The target is a rhodanese domain-containing protein from a Marinimicrobia bacterium, and the sequence used here may represent a single domain of it. Its binding site combines loops with neighboring helices, forming a largely nonpolar patch bordered by charged side chains.

Target sequence: MFKKKAYFKCISITEAKAVIKSKNAAFVDIRDESSFSNSHIPNAIHLTKNNMDSFLKNKNKYDHLIVYCYHGILSRDAAEFFIKQGFKNVYSLNGGFSEYAQTQTELQRNNEAKEIL

The starting design is a minibinder of 67 residues: SERERERERERAFRRVIKLLARRNPHAAHLAEIMFAAYLNNNDDDDDEEEYKALLKKLKRLLKKVDQ

Structure prediction before any mutation:
Amino acid sequence: MFKKKAYFKCISITEAKAVIKSKNAAFVDIRDESSFSNSHIPNAIHLTKNNMDSFLKNKNKYDHLIVYCYHGILSRDAAEFFIKQGFKNVYSLNGGFSEYAQTQTELQRNNEAKEIL
Amino acid sequence: SERERERERERAFRRVIKLLARRNPHAAHLAEIMFAAYLNNNDDDDDEEEYKALLKKLKRLLKKVDQ
Repeated sequence: MFKKKAYFKCISITEAKAVIKSKNAAFVDIRDESSFSNSHIPNAIHLTKNNMDSFLKNKNKYDHLIVYCYHGILSRDAAEFFIKQGFKNVYSLNGGFSEYAQTQTELQRNNEAKEIL
Repeated sequence: SERERERERERAFRRVIKLLARRNPHAAHLAEIMFAAYLNNNDDDDDEEEYKALLKKLKRLLKKVDQ
């Protein structure tokens, strides 16, 4: 009888790789400018105070938003905020950019190990 | 007087964001995003309730140490 409460999901990198293949899916980076400029998930939208108005006006463009910060904590607050703004499916990336970057380094090591063996 | 109330709200947000920037620049960045959304959505009598809710969220961000 109660109206279903909209809420975000916390997801792993593996789950995010599946979600990003969906139509109208995007990574959203909420870190500061220097962190984003230094390194970010490919094709991520860098959300700033300067593009927030346009982002909100275009929310119907997105069916899935995977929000990430550096460590996966602040992205939960951001994901909750986007749910309240009316975005459809919002996710917080567990471990943030830090874990994503570590996963990419591990993939490189595994490929190098296979080459040797 | 309504202009004065709005300027006072903006000053309160700016003060909290400045405190955030000293502790965690990523939290300050998120707070700036949320404040920008508030400014774009302030068009009715609910502005005071939205202001209080947003300020409460920004104060919770001050307690976090996420990098």

Every effect on binding described here comes from predictions made on computed structures, and nothing has been measured.

At the start, the binder's second helix lies across the site. Its H26 and H29 meet the target loop around R31 and D32, while its L30, I33, M34 and A37 cover nonpolar target residues, including I30, L47, M52, A78 and F81. The third helix forms salt bridges with the target's D77 and E80. Each round applies swaps to the binder and compares the result with the working design, the best one so far.

Round 1 tries H29N+K57R, and the pair is predicted to bind more tightly. In the second helix, H29 was hydrogen-bonded to the backbone of the target's R31 and L47. N29 gives up some packing but keeps those bonds and adds the backbone of target I30, a job well suited to a compact amide that both donates and accepts hydrogen bonds. In the third helix, R57 retains the salt bridge to target E80 and now leans on F81, although it also approaches the positive K84. Either swap could account for the gain, and both enter the working design.

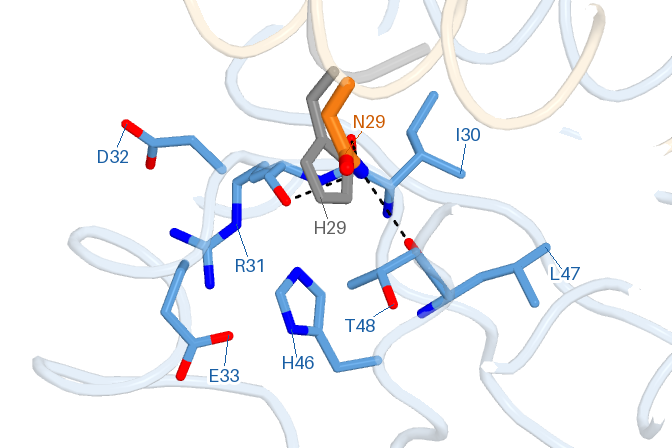
H29N beside target I30, R31, D32 and L47, with the old side chain gray, the new one orange and target residues blue. Only one of the repeated predictions is pictured each time, with dashes for its possible hydrogen bonds; the discussion ignores those that don't recur across predictions.

In round 2, N24I+H26I+E32D+M34F comes out far behind in the prediction. Binder position 24, in the loop before the second helix, loses its faint touch on target L74. I26 lies against the target's R31, Y70 and L74, but the hydrogen bond to the backbone of target D32 is gone. The shortened acid at binder position 32 still meets target K49, and F34 reaches target D77 as well as F81. The added nonpolar contact apparently fails to make up for what is lost.

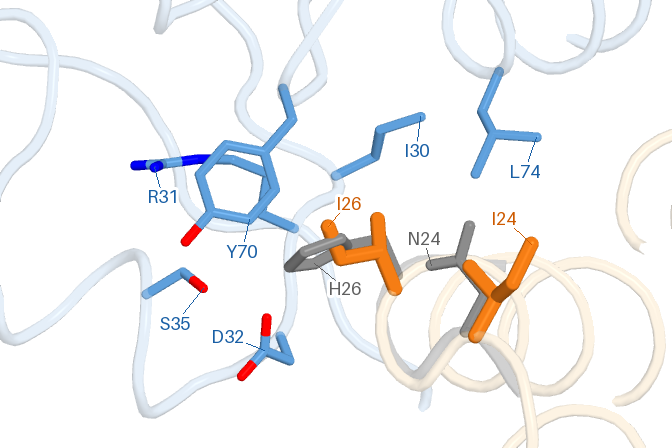
H26I and N24I with target R31, D32, Y70 and L74.

Round 3 brings H26S+I33M+R60M+K64E, a set predicted to diminish binding sharply. S26 still hydrogen-bonds to target D32 but leaves Y70, and M33 keeps the nonpolar neighbors of I33 while adding target I30. The third helix changes more: R60 had paired with target E80 and K64 with target D77, and neither replacement holds a steady contact. Removing positive charges and adding a negative one opposite these acids is a plausible cause.

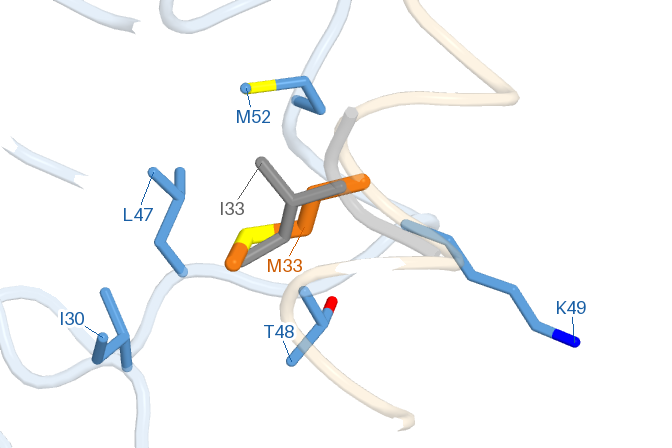
I33M among target I30, L47, T48 and M52.

Round 4 tests P25Y+H26W+E32W+R60Y, which is computed to be strongly unfavorable. Previously the binder's P25 and H26 sat against target D32, its E32 against K49, and its R60 paired with E80. The variant cannot be placed on the target with confidence, so its contacts are unknown. Large aromatic rings may simply be too much for these polar edges.

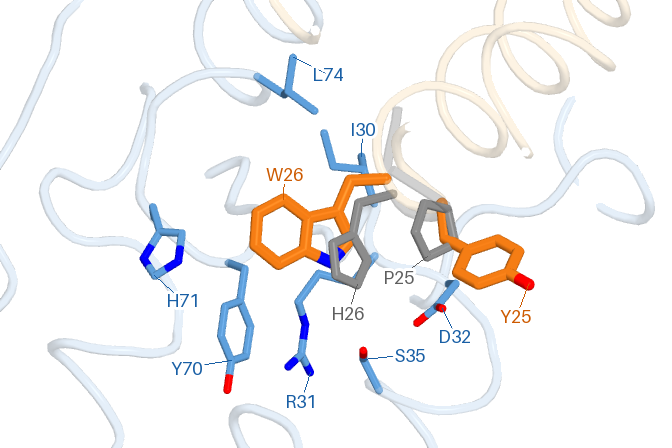
H26W and P25Y near target R31, D32, Y70 and H71.

With L30P+M34L, round 5 yields a design predicted to bind much more weakly. The binder's L30 had rested on target I30 and A78, and its M34 on F81, but no reliable arrangement now emerges. Proline lacks the backbone NH needed within a helix, so it may distort the second helix as well as remove the leucine's packing.

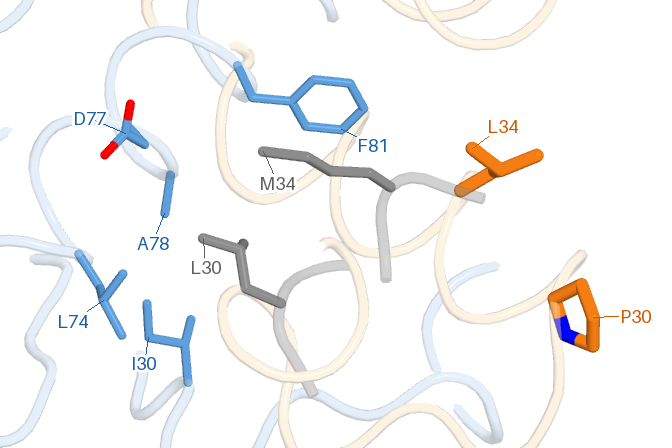
L30P and M34L, laid onto the earlier design's pose, with target I30, A78 and F81.

The swaps of round 6 are L30V+L61N, and they are predicted to be very harmful. The position of the binder is again uncertain. Valine is shorter than leucine and less at home in a helix, while asparagine puts a polar group where L61 of the third helix lay against target D77. Taken with round 5, this suggests that position 30 benefits from leucine's reach, though both tests include a second swap.

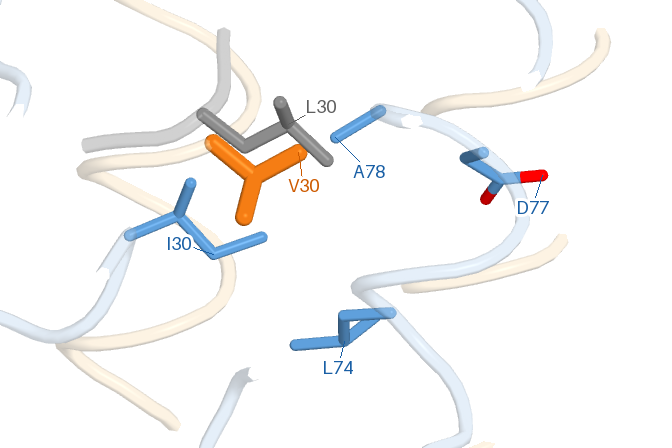
L30V facing target I30, L74, D77 and A78.

Round 7 applies H26D+V65A, which is predicted to be harmless but no real help, so the working design stays. D26 keeps the contact with target R31 and the hydrogen bond to the backbone of target D32. It loses Y70 and brings its negative charge close to that of target D32, a cost that the nearby positive R31 may offset. Binder position 65 has no lasting contact either way. The histidine ring thus looks dispensable.

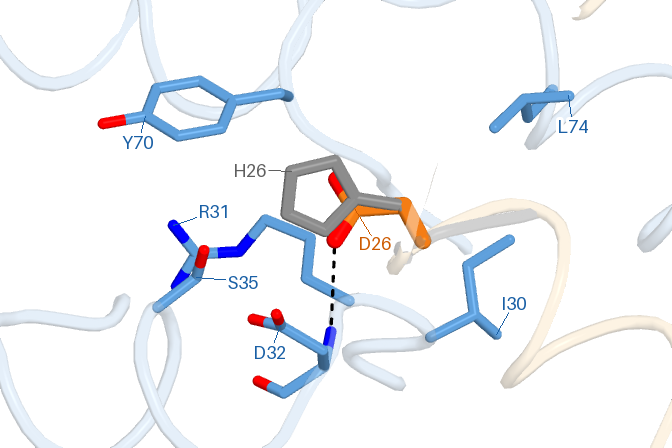
H26D alongside target R31, D32 and Y70.

In round 8, R23H+H26D+N40A+E50D comes out ahead in the prediction. D26 behaves as in round 7, where it brought no evident gain, and binder positions 23 and 50 stay clear of the target. N40, in the second helix, had lain against target L56, whereas A40 only grazes D53 and L56. Meanwhile the binder's N41 gains a hydrogen bond to target Q85, and its R57 is no longer close to target K84. The small, helix-friendly alanine may let this stretch settle better, but no variant isolates it. All four swaps are carried forward.

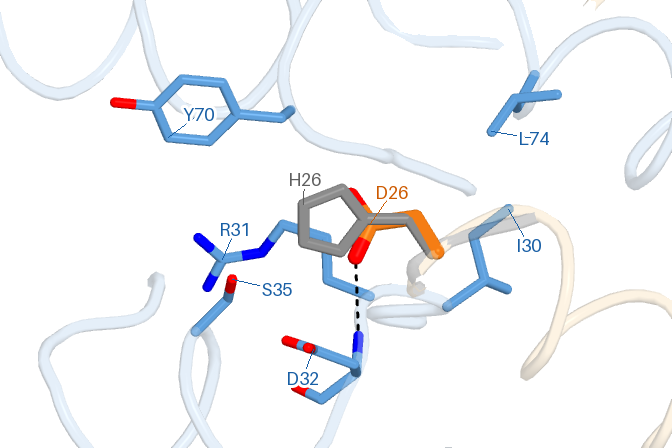
H26D shown with target I30, R31, D32 and Y70.

Round 9 introduces D46P+K64L, and predicted binding is about unchanged, so neither is kept. Binder position 46 lies in a loop that stays off the target. L64 loses the lysine's salt bridge to target D77 and only brushes L74 and D77, while the binder's L61 also leaves D77. The bridge from position 64 appears expendable, perhaps because the binder's R60 pairs with the same acid in the working design.

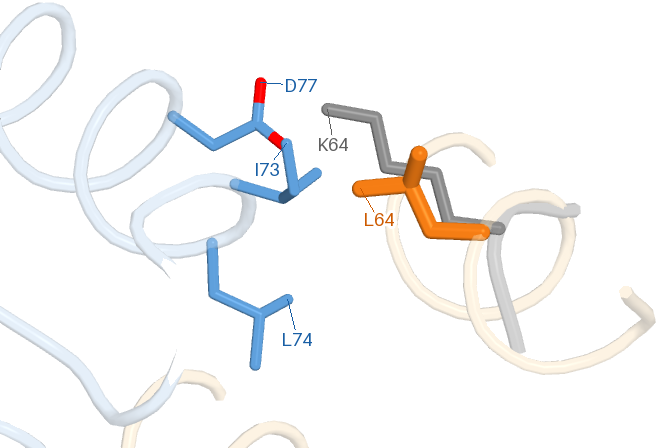
K64L next to target I73, L74 and D77.

Round 10 pairs R14W+E32A, and the result is predicted to bind more weakly. Both positions face the target's K49. In the first helix, W14 replaces a close approach of like charges with packing, which might be expected to help. A32 still touches the lysine but cannot form the salt bridge that E32 made. Loss of the glutamate is the likelier cause, although the tryptophan may contribute.

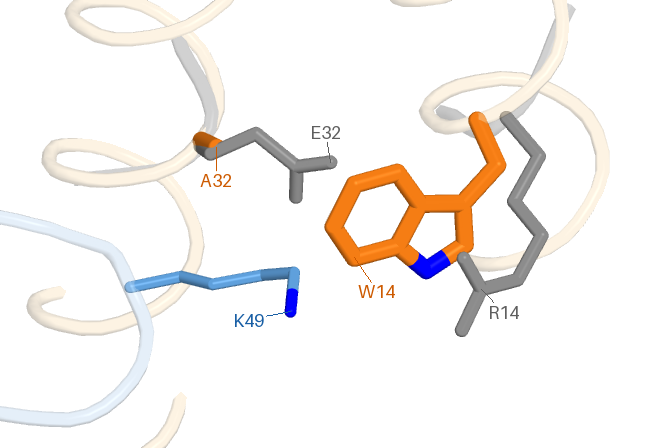
E32A and R14W with target K49.

For N24D+L58V in round 11, the prediction shows little difference, and the working design stands. The binder's D24 skims target L74 just as N24 did, and position 58 in the third helix makes no steady contact before or after. Such conservative changes at the margin seem to go unnoticed.

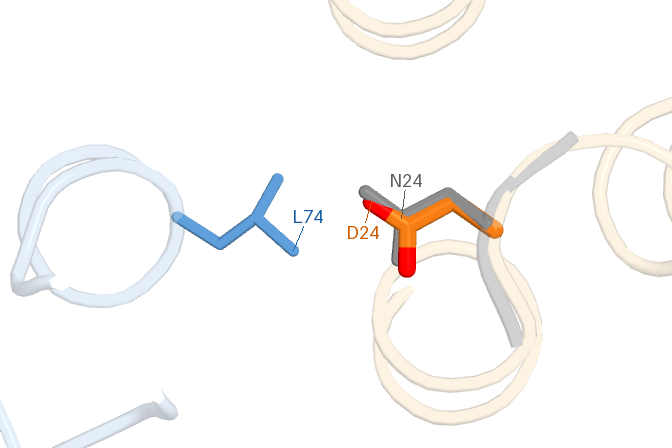
N24D near target L74.

Round 12 combines N29D+I33L+A37V+R57Y and falls far behind in the prediction. No dependable model of the complex results, so only the old contacts can guide us. Aspartate cannot donate hydrogen bonds to the target backbone as the amide of N29 can. The swaps at 33 and 37 reshape the surface that fitted against target M52 and its neighbors, and tyrosine removes the charge that paired with target E80. Any of these could matter.

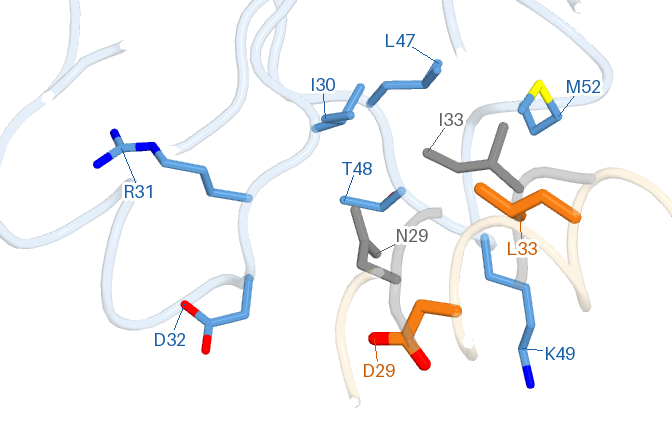
I33L and N29D among target I30, R31, L47, T48 and M52.

Round 13 makes the swaps N24H+D26L+E32F+L61K, with a large drop in predicted binding. How this variant would dock is unclear. Nonpolar side chains replace the acids that sat beside the target's R31 and K49, and a lysine replaces the leucine that lay on target D77. Losing these charge matches is a reasonable suspicion, but the effects cannot be separated.

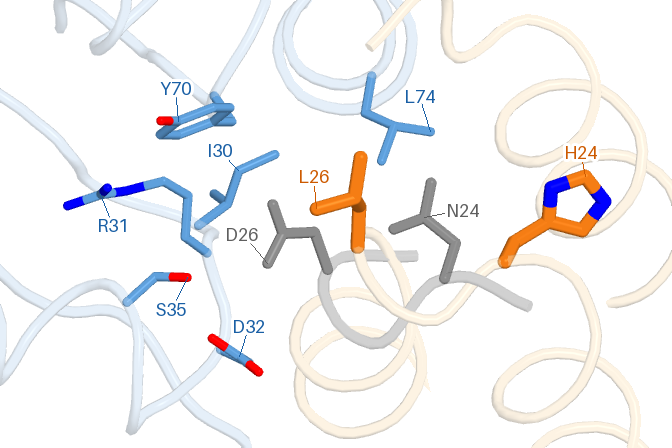
D26L and N24H, laid onto the earlier design's pose, with target R31, D32, Y70 and L74.

In round 14, K18R+A36S+K56R+D66R is computed to be roughly neutral and is not adopted. Only position 36, in the second helix, touches the target: alanine met K49 and M52, and serine keeps M52. Elsewhere, the salt bridges from binder E32 to target K49 and from binder R60 to target D77 disappear. This cautions against explaining an outcome by any one salt bridge.

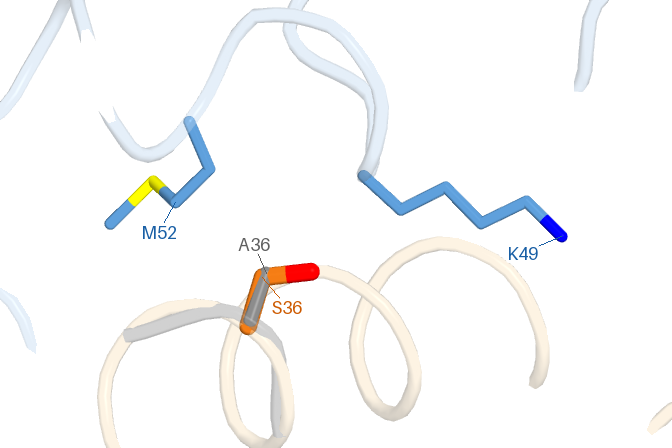
A36S beside target K49 and M52.

Round 15 tries N24M+D26M+A37W+R60Y, which is predicted to weaken binding greatly. The model offers no trustworthy placement. The binder's A37 had fitted against target M52 and F81, where a tryptophan probably has no room. The set also removes the polar side chain beside target R31 and the arginine that paired with target D77.

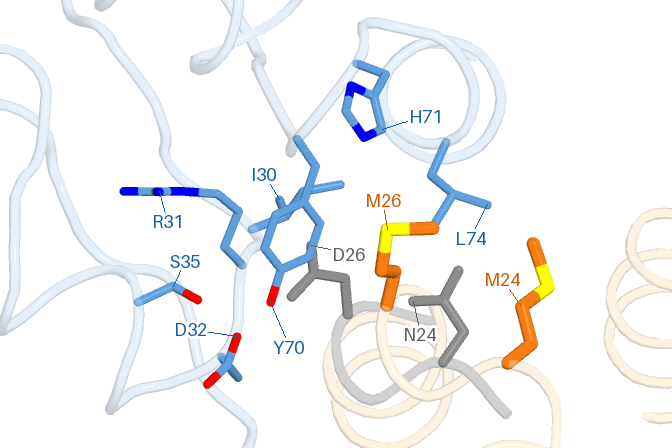
D26M and N24M near target R31, D32, Y70 and L74.

The combination in round 16, E32D+A36G+A40V+R60K, is computed to be highly unfavorable. The shorter acid at binder position 32 touches target K49 without a salt bridge, and K60 makes no steady contact. G36 leaves target K49 and hardly meets M52, while V40 settles against target D53. The binder's I33 and A37 also lose contact with target I30 and M52, respectively. Since round 14 tolerated losing the same salt bridges, looser packing and glycine's poor helix propensity may matter more here.

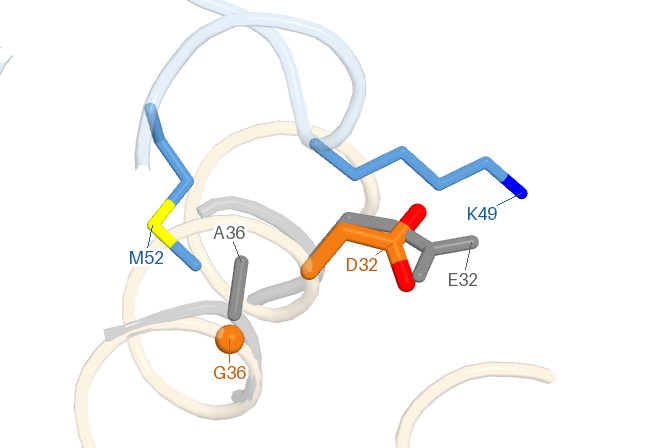
E32D and A36G with target K49 and M52.

Round 17 tests E32I+N41M, and the variant is predicted to bind far more weakly. Both swaps make the second helix less polar. I32 still lies against target K49 but offers no countercharge, and M41 gives up the hydrogen bond to target Q85 for a glancing touch. These polar target residues seem to prefer polar partners, though the contacts do not fully explain the size of the loss.

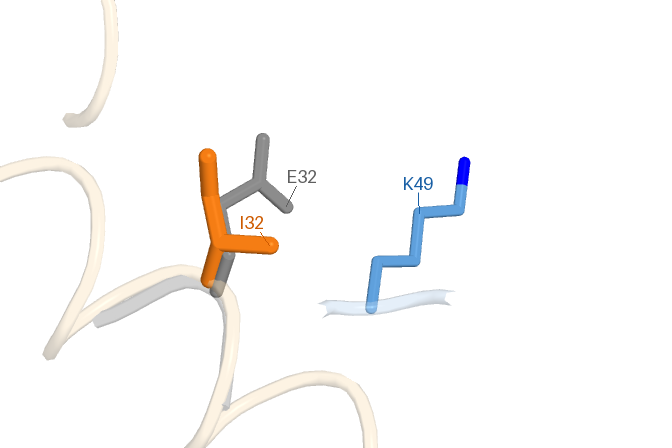
E32I against target K49.

In round 18, N24K+A36V comes out behind in the prediction. The binder's K24 loses a marginal contact with target L74. V36 adds target D53 to the K49 and M52 that alanine touched, but packing is lost elsewhere: binder N29 with target R31, I33 with I30, and A37 with M52. The branched valine may wedge the helix slightly away from the target.

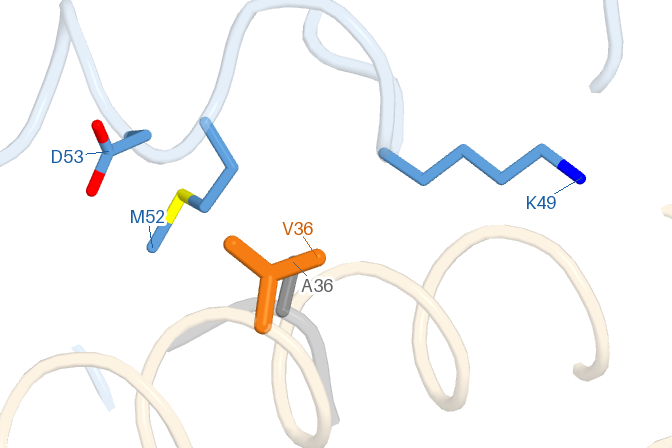
A36V with target K49, M52 and D53.

The best design overall is the one from round 8, which carries R23H+H26D+H29N+N40A+E50D+K57R. It is predicted to bind far more tightly than the starting design, and its interface is modelled with confidence.

Final sequence: SERERERERERAFRRVIKLLARHNPDAANLAEIMFAAYLANNDDDDDEEDYKALLKRLKRLLKKVDQ

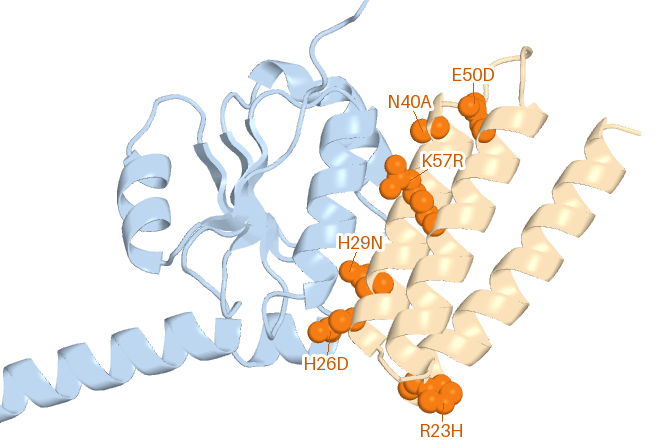
The final complex, with the target pale blue, the binder pale orange and side chains that differ from the start as orange spheres.

The predictions favor a binder whose second helix lies close against this target, though every round changed several residues and preferences at single positions remain inferences. At the center, they favor N29 for hydrogen bonds to the backbone of target I30, R31 and L47, and the nonpolar L30, I33 and M34 to cover the patch formed by target I30, L47, M52, A78 and F81. Small side chains suit binder positions 36, 37 and 40, with alanine at each and serine tolerated at 36.

Around that center, the favored binder has aspartate or histidine at 26 beside target R31, glutamate at 32 facing target K49, and asparagine at 41 for target Q85. On the third helix, R57 and R60 face the target's acidic E80 and D77, with L61 alongside, while the lysine at 64 is replaceable by leucine. The predictions argue against proline or glycine in the middle of the second helix, against branched or bulky residues at 36 and 37, and against nonpolar replacements at 26, 32 and 60.